# Side-chain replacements in a minibinder for phosphopantetheine adenylyltransferase

The target is phosphopantetheine adenylyltransferase from Porphyromonas.

Target sequence: MSKPLIGLFAGSFDPFTIGHDDLVRRALGVVDELHILVGVNVGKRYDTAPDVRVQQIAELYRDEPRITVASTEGLTAHYARRVGATILIRGIRSVRDMEAEREMAETNLSHFGLDTLFFFTRPELAAISSHLVRELAHFGEDVTPYLPKRDDH

Starting binder: SELEAAVVRLAREADEDPSGEYLKMAHELIKQAVPPGEERRRILAAGFKATPPSQRERFLRRFADLRQ

The predicted pose of the binder on its target:
Amino acid sequence: MSKPLIGLFAGSFDPFTIGHDDLVRRALGVVDELHILVGVNVGKRYDTAPDVRVQQIAELYRDEPRITVASTEGLTAHYARRVGATILIRGIRSVRDMEAEREMAETNLSHFGLDTLFFFTRPELAAISSHLVRELAHFGEDVTPYLPKRDDH
Amino acid sequence: SELEAAVVRLAREADEDPSGEYLKMAHELIKQAVPPGEERRRILAAGFKATPPSQRERFLRRFADLRQ
């Protein structure tokens, strides 16, 4: 009897984008269960409150029983231990991202026993970040194309 | 030390993470491995010095529990 492989995809997700959605769907091809974890830096201002972000993301995947959505003010690795997640899912958009991501992954592995699986972001999605979406929204642009839509059942 | 170096590297990246994970990680590394005392104070000082100026107040608030 094998135990399920539980993955963890963490970020601020302010907002959750089509780039994030692509990573979630690719991760479900590798893991048995996926937790999407909204990380909260206490005292930081966000465009959308954390509980609202959790609700919006959960609605996107309400018909996907392999996905759990939550938030934390604590360390991602502590959440992983609590839920039995053994692998972090991360996206790499550029070479510049890789150095910082490698350092974080090394720290998670050596100090918390938590391994990391990287996906290279699809080239057509690499320019889409939460920061870009927020900037476009502040200029009054329609950001709907960058936000995922719930799959109709 | 290896731990101090890890704390310094994480603190340097604090501006690059809107969820605050770098400083959360640094805090946990110290709390987990370095009891109260002179070594802890030295590592906290090194982390503070490595933290970008824009994040230094957040460092002080987040690490306040370890300064006792």
């Amino acid at each position: 009897m094998s135990k399920p492989l539980i993955g963890l995809f963490a970020g601020s997700f302010d907002p959750f984008t089509i780039g994030h959605d692509d990573l979630v769907r690719r991760a479900l091809g590798v893991v048995d269960e996926l937790h999407i974890l909204v990380g909260v830096n206490v005292g930081k201002r966000y465009d959308t409150a954390p509980d609202v972000r959790v609700q919006q993301i959960a609605e996107l995947y309400r018909d996907e029983p392999r996905i759990t959505v939550a938030s934390t003010e604590g360390l991602t690795a502590h959440y992983a231990r609590r839920v039995g997640a053994t692998i972090l899912i991360r996206g790499i958009r550029s070479v510049r991202d890789m150095e910082a991501e490698r350092e974080m992954a090394e720290t998670n592995l050596s100090h918390f026993g938590l391994d990391t699986l990287f996906f290279f972001t699809r080239p057509e999605l690499a320019a889409i970040s939460s920061h870009l979406v927020r900037e476009l929204a502040h200029f009054g642009e329609d950001v709907t194309p960058y936000l995922p839509k719930r799959d109709d059942h | 030390s290896e731990l101090e170096a890890a704390v310094v590297r994480l603190a340097r990246e604090a501006d690059e993470d809107p969820s605050g994970e770098y400083l959360k990680m640094a805090h946990e590394l110290i709390k987990q491995a370095v009891p109260p005392g002179e070594e802890r104070r030295r590592i906290l000082a090194a982390g503070f010095k490595a933290t970008p100026p824009s994040q230094r107040e957040r460092f002080l608030r987040r690490f306040a529990d370890l300064r006792q």

Every structure and binding outcome here comes from computation rather than measurement.

## Trial 1: threonine in place of Leu3, isoleucine in place of Glu28

Does this variant lose affinity relative to the starting binder, our first reference?

Result: Yes, predicted affinity drops sharply.

In the reference, Glu28 on helix 2 hydrogen-bonds to target His78 and lies against target Leu75 and Phe112, while Leu3 on helix 1 only grazes target His111. The variant cannot be placed reliably. Isoleucine's inability to form that hydrogen bond may matter, but either replacement could be responsible. Neither is kept, since only improvements update the reference.

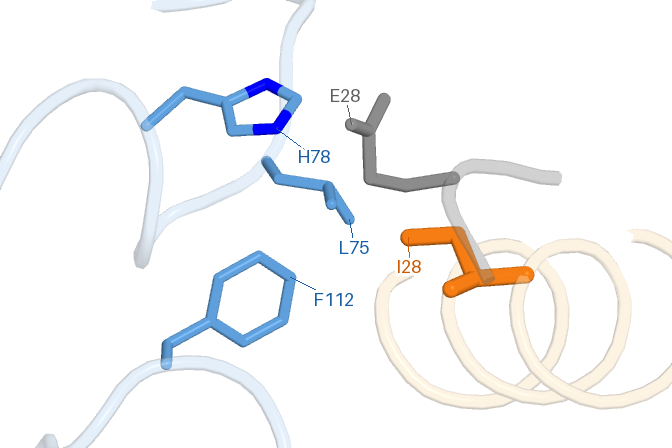
Isoleucine (orange) in place of Glu28 (gray), with target Leu75, His78 and Phe112 (blue). Here and below, any dashes link polar atoms that lie close in one sampled model; the text goes by what most predictions agree on, which may be fewer bonds.

## Trial 2: aspartate in place of Gln32

Which verdict describes the effect on binding?

Result: Improvement, as predicted.

Gln32, on helix 2, hardly reaches target Phe112. Aspartate settles against target His111 and hydrogen-bonds to it, a natural pairing of carboxylate and imidazole that may explain the gain. Binder Leu10, Tyr22 and Leu29 also add contacts, although Glu28 loses some packing. Asp32 is carried forward.

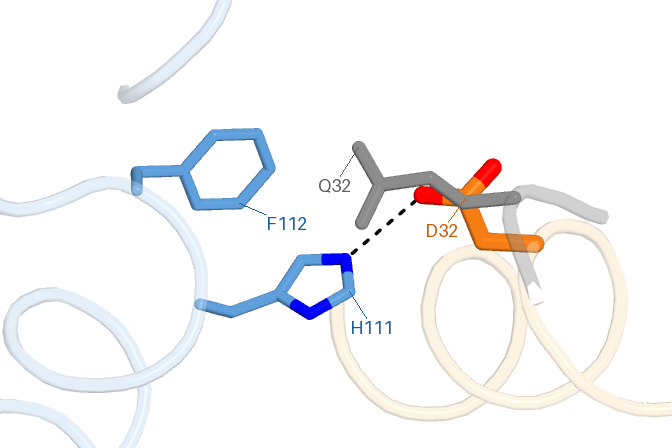
Aspartate in place of Gln32, with target His111 and Phe112.

## Trial 3: alanine in place of Asp32, histidine in place of Arg61

True or false: this pair changes binding very little?

Result: False; modelled binding deteriorates greatly.

Alanine removes the group that bonds to target His111, while Arg61, on helix 4, has no consistent contact to lose. With two replacements and no dependable pose, the cause stays open.

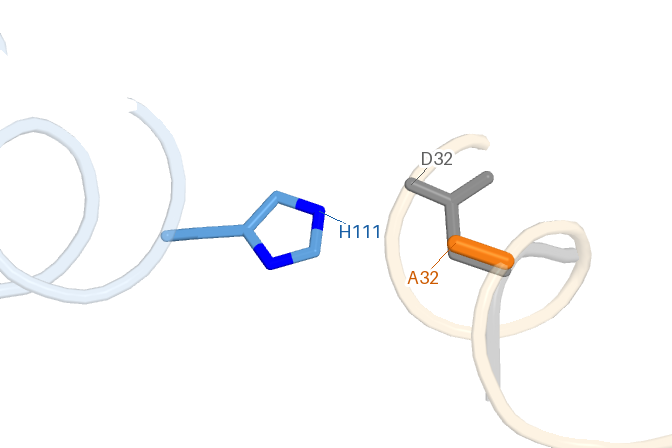
Alanine in place of Asp32, with target His111.

## Trial 4: histidine in place of Glu13

Does binding rise after this replacement?

Result: No, it is predicted to fall.

Glu13, on helix 1, rests against target Ala100. Histidine trades a negative charge for a mostly neutral ring, but the variant's placement is too uncertain for contacts to explain the decline.

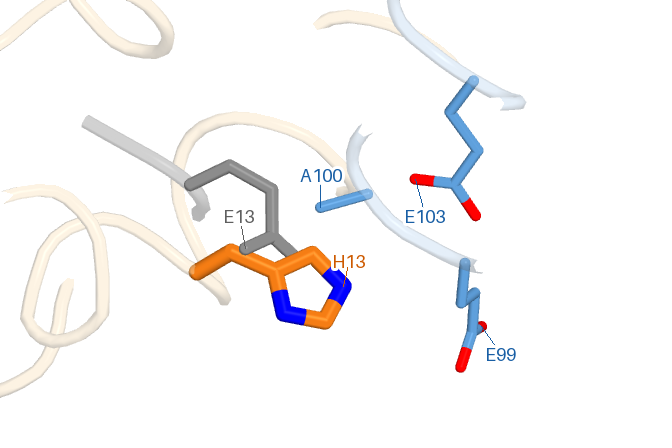
Histidine in place of Glu13, with target Glu99, Ala100 and Glu103.

## Trial 5: asparagine in place of Ala6

What's the binding verdict on asparagine here?

Result: Unfavorable, with weaker predicted binding.

Ala6, on helix 1, just brushes target Glu103, and asparagine makes only a glancing contact with target His111. Meanwhile binder Leu10 loses its contact with target Glu103, and binder Glu13 and Tyr22 each lose an interaction with target Ala100. The amide seems to unsettle its neighbors without finding a firm partner.

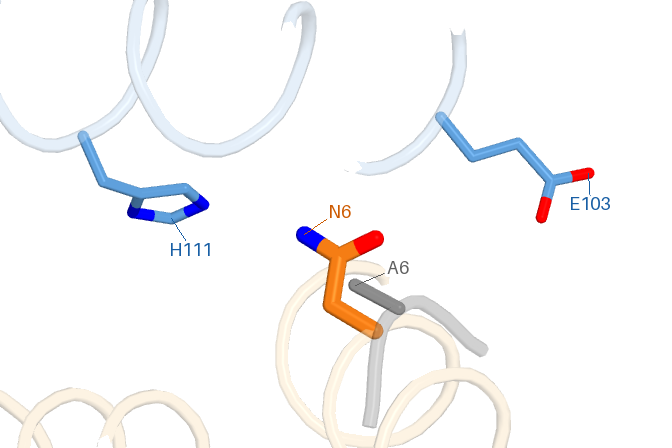
Asparagine in place of Ala6, with target Glu103 and His111.

## Trial 6: leucine in place of Glu21

Does the leucine variant lose affinity for the target?

Result: Yes, the computed loss is large.

Glu21, on helix 2, hydrogen-bonds to both the backbone and side chain of target Thr76 and leans on target Met104. Leucine's hydrocarbon side chain can make neither bond, and no convincing pose emerges, suggesting that the glutamate is a polar anchor.

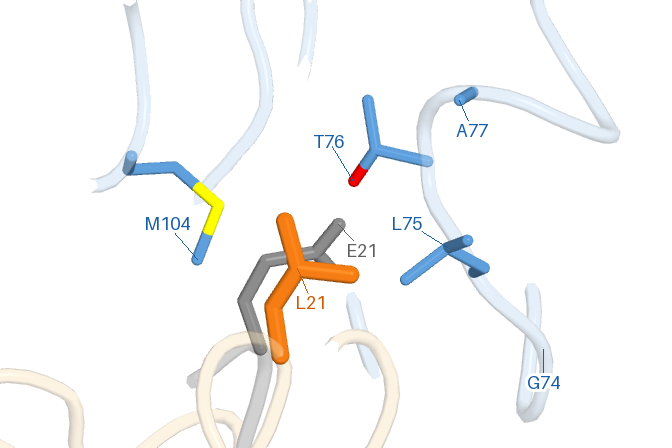
Leucine in place of Glu21, overlaid on the earlier pose, with target Leu75, Thr76 and Met104.

## Trial 7: leucine in place of Tyr22

What happens to binding?

Result: Decline, predicted to be steep.

Tyr22, on helix 2, covers target Ala100 and Met104 and hydrogen-bonds to that alanine's backbone. The leucine variant has no reliable placement. This patch probably suits a broad ring tipped with a hydroxyl, and leucine offers neither feature.

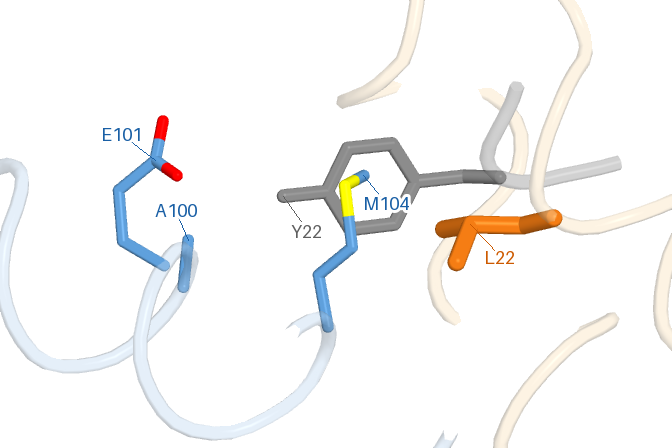
Leucine in place of Tyr22, with target Ala100, Glu101 and Met104.

## Trial 8: asparagine in place of Ser19

True or false: this replacement leaves binding nearly unchanged?

Result: False; predicted binding is far weaker.

Ser19, in the loop between helices 1 and 2, nestles against target Ser12 and Gly39. Asparagine is also polar but bulkier, so crowding is plausible, though there is no trustworthy pose to confirm it.

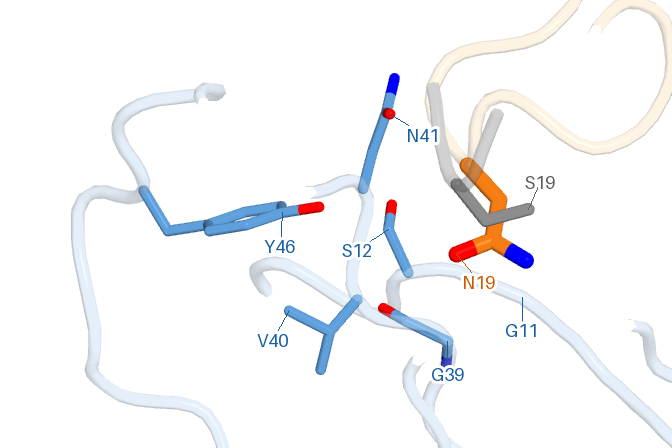
Asparagine in place of Ser19, with target Ser12, Gly39 and Tyr46.

## Trial 9: arginine in place of Ala6

Does binding rise with arginine at this position?

Result: Yes, modelled binding rises.

Where alanine scarcely meets target Glu103, arginine forms a salt bridge with it. It also lies along target Glu106 and Thr107, hydrogen-bonding to the threonine. Reach and positive charge, both missing from asparagine, likely outweigh the contacts that binder Met25 and Arg58 give up. Arg6 joins the reference.

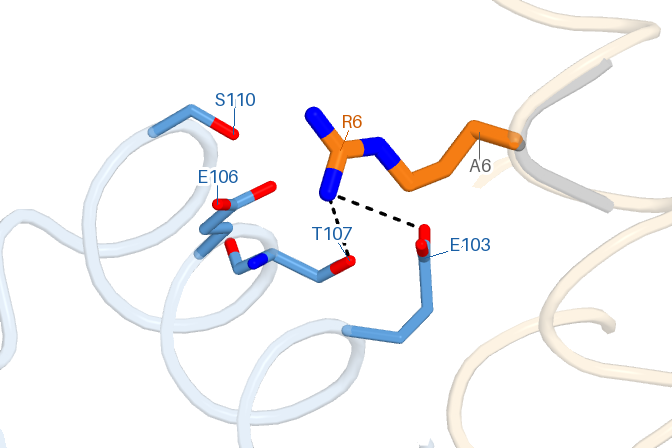
Arginine in place of Ala6, with target Glu103, Glu106 and Thr107.

## Trial 10: histidine in place of Glu13, glutamine in place of Glu16

What's the verdict on this combination?

Result: Favorable, with stronger predicted binding.

His13 keeps the contact with target Ala100, while loop residue 16 goes from skimming that alanine to resting on it. Shedding negative charge near target Glu99 and Glu103 may help, yet His13 alone does harm in trial 4. The difference could lie in Gln16 or in the Arg6 now present. Both replacements are kept.

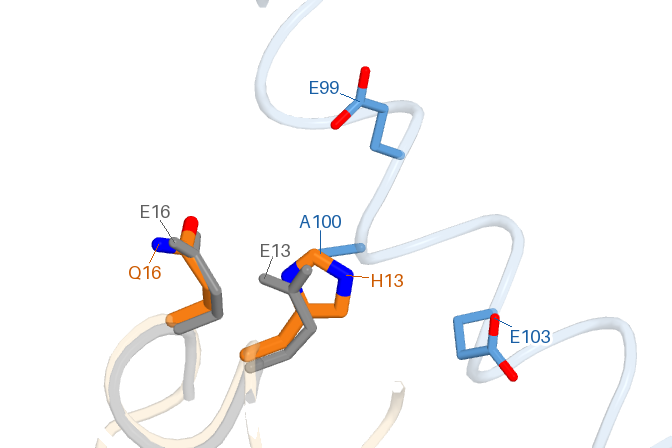
Histidine in place of Glu13 and glutamine in place of Glu16, with target Glu99, Ala100 and Glu103.

## Trial 11: proline in place of Leu29, tyrosine in place of Arg62

Does this pair cost affinity?

Result: Yes, a great deal in the prediction.

Leu29 fits against target Thr107 and His111, whereas proline retains only a faint touch on the histidine. On helix 4, tyrosine preserves Arg62's hydrogen bond to target Asn41. Binder Glu21 and Lys24 also lose contacts, consistent with proline distorting helix 2, although its effect is not isolated.

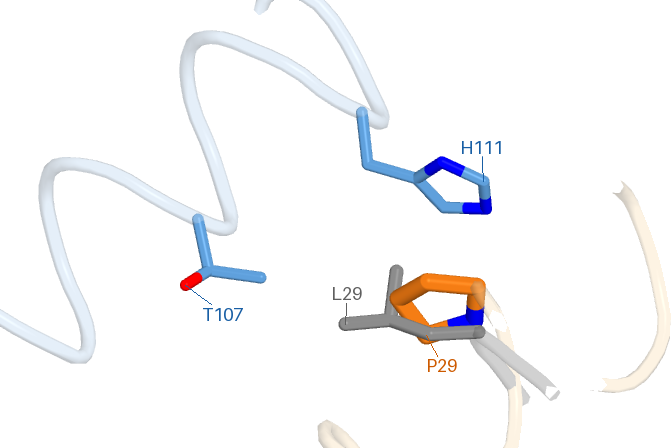
Proline in place of Leu29, with target Thr107 and His111.

## Trial 12: aspartate in place of Ser19

What verdict sums up the binding consequence?

Result: Decline, by a wide computed margin.

Aspartate keeps serine's contact with target Gly39 and adds hydrogen bonds to the target's Ser12 backbone and Tyr46. However, binder Gln16 comes away from target Ala100, and binder Lys24 loses packing against target Gly74. Accommodating a larger, charged group may cost more than the new bonds repay.

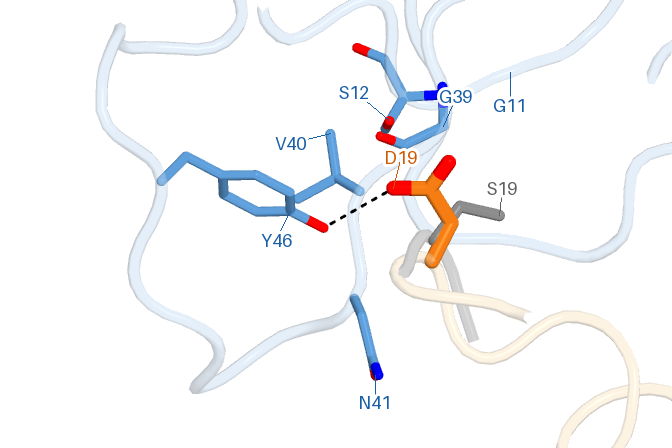
Aspartate in place of Ser19, with target Ser12, Gly39 and Tyr46.

## Trial 13: histidine in place of Arg9, tyrosine in place of Ser19

True or false: binding stays close to that of the reference?

Result: False; it is expected to deteriorate severely.

On helix 1, histidine still touches target Glu103 but forfeits Arg9's salt bridge. Tyrosine spreads beyond target Gly39 onto target Ala10, Gly11, Ser12 and Val40, while binder Gln16 loses its packing. The missing charge pair, the added bulk or both could be to blame.

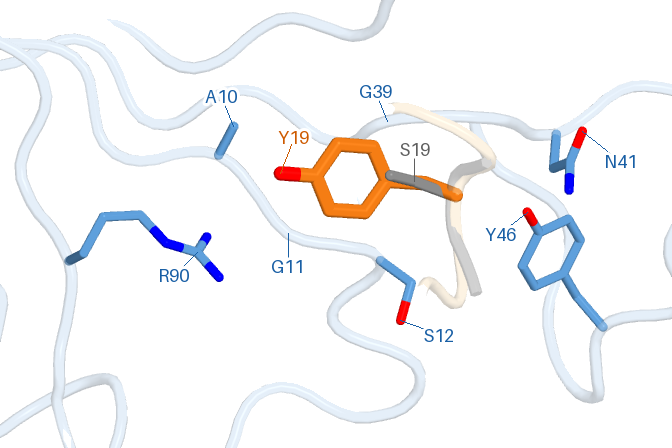
Tyrosine in place of Ser19, with target Ala10, Gly11, Ser12 and Gly39.

## Trial 14: phenylalanine in place of Lys24

Does an aromatic ring here raise binding?

Result: No, predicted binding falls steeply.

From helix 2, Lys24 donates hydrogen bonds to the backbone of target Val40, Glu73 and Gly74. Phenylalanine still sits against target Gly74 and Leu75 but makes none of those bonds, and binder Gln16, Ser19 and Glu21 lose interactions too. These backbone carbonyls appear to need a donor.

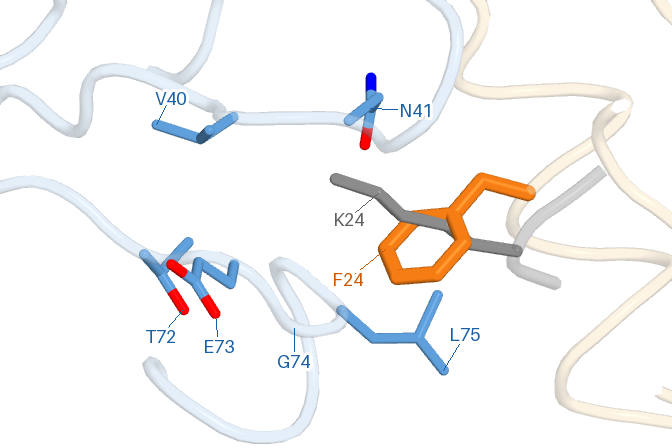
Phenylalanine in place of Lys24, with target Val40, Glu73, Gly74 and Leu75.

## Trial 15: serine in place of Asp32

What's the binding verdict on serine here?

Result: Indifferent, with no real predicted change.

Serine gives up aspartate's hydrogen bond to target His111 and hardly contacts it. That bond therefore seems dispensable in this reference, and it may not fully explain trial 2. Asp32 stays.

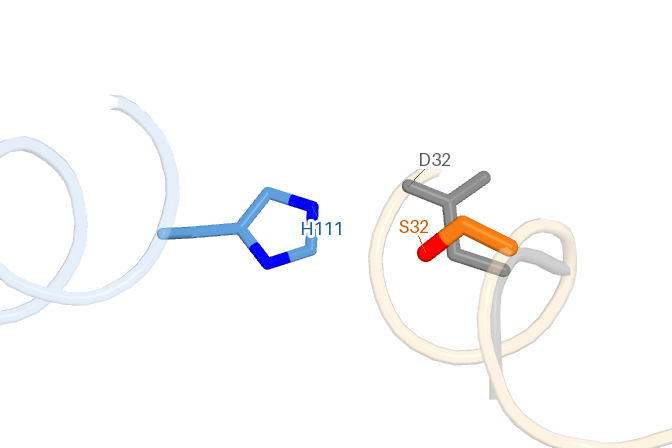
Serine in place of Asp32, with target His111.

## Trial 16: glutamine in place of Arg6, threonine in place of His13

Does this variant lose affinity?

Result: Yes, modelled affinity is much lower.

Glutamine preserves the hydrogen bond to target Thr107 but loses the packing there and the salt bridge to target Glu103. Threonine only grazes target Ala100, which binder Gln16 also leaves. Helix 1 seems to loosen at both positions, so neither replacement can be singled out.

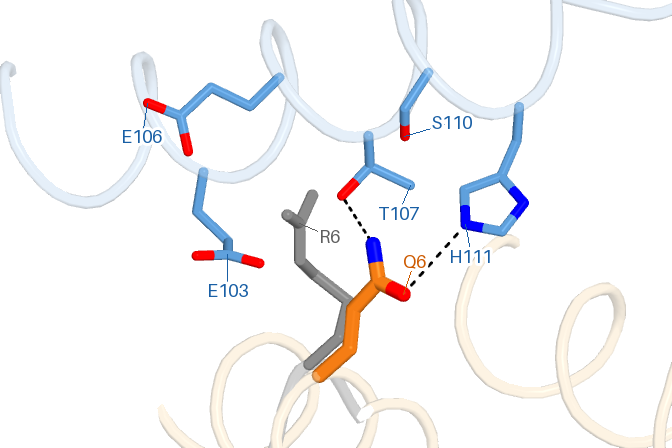
Glutamine in place of Arg6, with target Glu103 and Thr107.

## Trial 17: leucine in place of Arg61

What is the effect on binding?

Result: None, or nearly none, is predicted.

Arg61 merely skims target Gly43, and leucine makes no lasting contact, so there is apparently little to lose. The reference retains arginine.

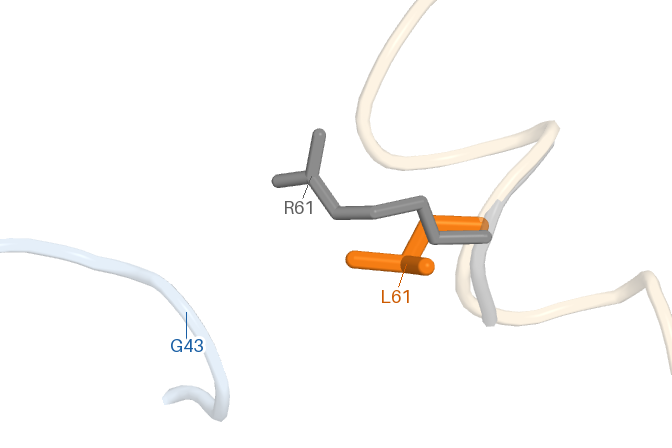
Leucine in place of Arg61, with target Gly43.

## Trial 18: glutamine in place of Met25

True or false: this similarly sized side chain changes binding very little?

Result: False; computed binding deteriorates.

Met25, on helix 2, sits among target Leu75, Met104, Thr107 and Phe112. Glutamine adds hydrogen bonds to the target's Met104 backbone and Asn108 but loses the phenylalanine, and binder Gln16 and Asp32 lose packing. This largely hydrophobic patch probably prefers a nonpolar occupant.

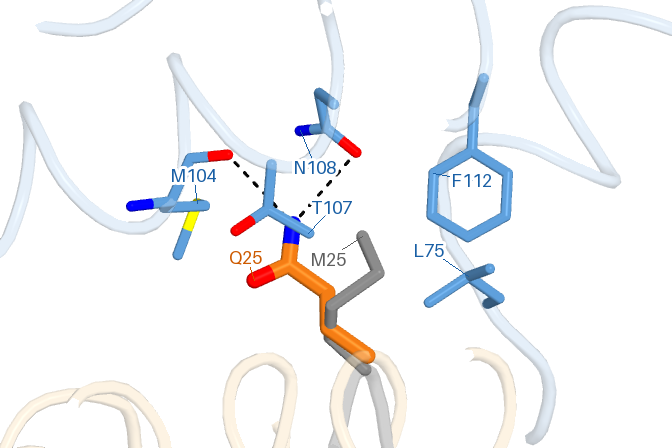
Glutamine in place of Met25, with target Leu75, Met104, Asn108 and Phe112.

## Trial 19: tyrosine in place of Pro18, glutamate in place of Arg58

Does binding rise after these replacements?

Result: Yes, it is predicted to rise.

In the loop, Pro18 touches target Ser12, whereas tyrosine reaches target Ala10, Gly11 and Arg90. On helix 4, glutamate exchanges Arg58's packing against target Asn41 and Lys44 for a hydrogen bond to that asparagine. Binder Asp17 gains a hydrogen bond to target Ser12, and binder Ser19 bonds to the backbone of target Ser12 and Gly39. The loop may be better seated, but credit belongs to the pair, and both are kept.

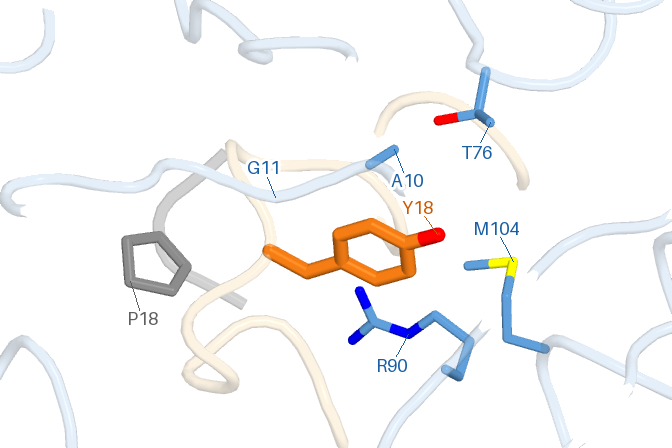
Tyrosine in place of Pro18, with the old binder overlaid on the new pose beside target Ala10, Gly11 and Arg90.

## The overall best design

The trial 19 variant ranks highest, with a confidently modelled interface and far better predicted binding than the start. It carries Arg6, His13, Gln16, Tyr18, Asp32 and Glu58.

Final binder: SELEARVVRLARHADQDYSGEYLKMAHELIKDAVPPGEERRRILAAGFKATPPSQREEFLRRFADLRQ

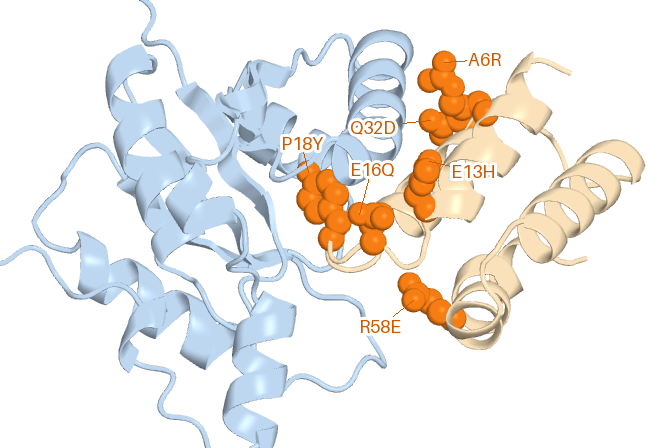
The final complex, with the target pale blue, the binder pale orange and side chains that differ from the start as orange spheres.

## What this target wants from a binder

On binder helix 2, the predictions favor polar anchors around a nonpolar center: Glu21 for target Thr76, Tyr22 for target Ala100 and Met104, Lys24 for the backbone of target Val40 and Glu73, and Met25 for the patch around target Leu75 and Phe112. Binder Glu28 and Leu29 look worth preserving, though the evidence comes from paired replacements. Position 32 prefers aspartate to glutamine and tolerates serine.

On helix 1, they favor long, positive side chains facing target Glu103, clearly at position 6 and possibly at 9. In the binder's loop, position 19 does best as a small serine. His13 with Gln16, and Tyr18 with Glu58, are supported only as pairs.

The predictions argue against hydrocarbon side chains at the polar anchors, an amide at position 25, larger residues at 19 and, probably, proline within helix 2. Extra hydrogen bonds are no guarantee of better predicted binding when existing packing is lost.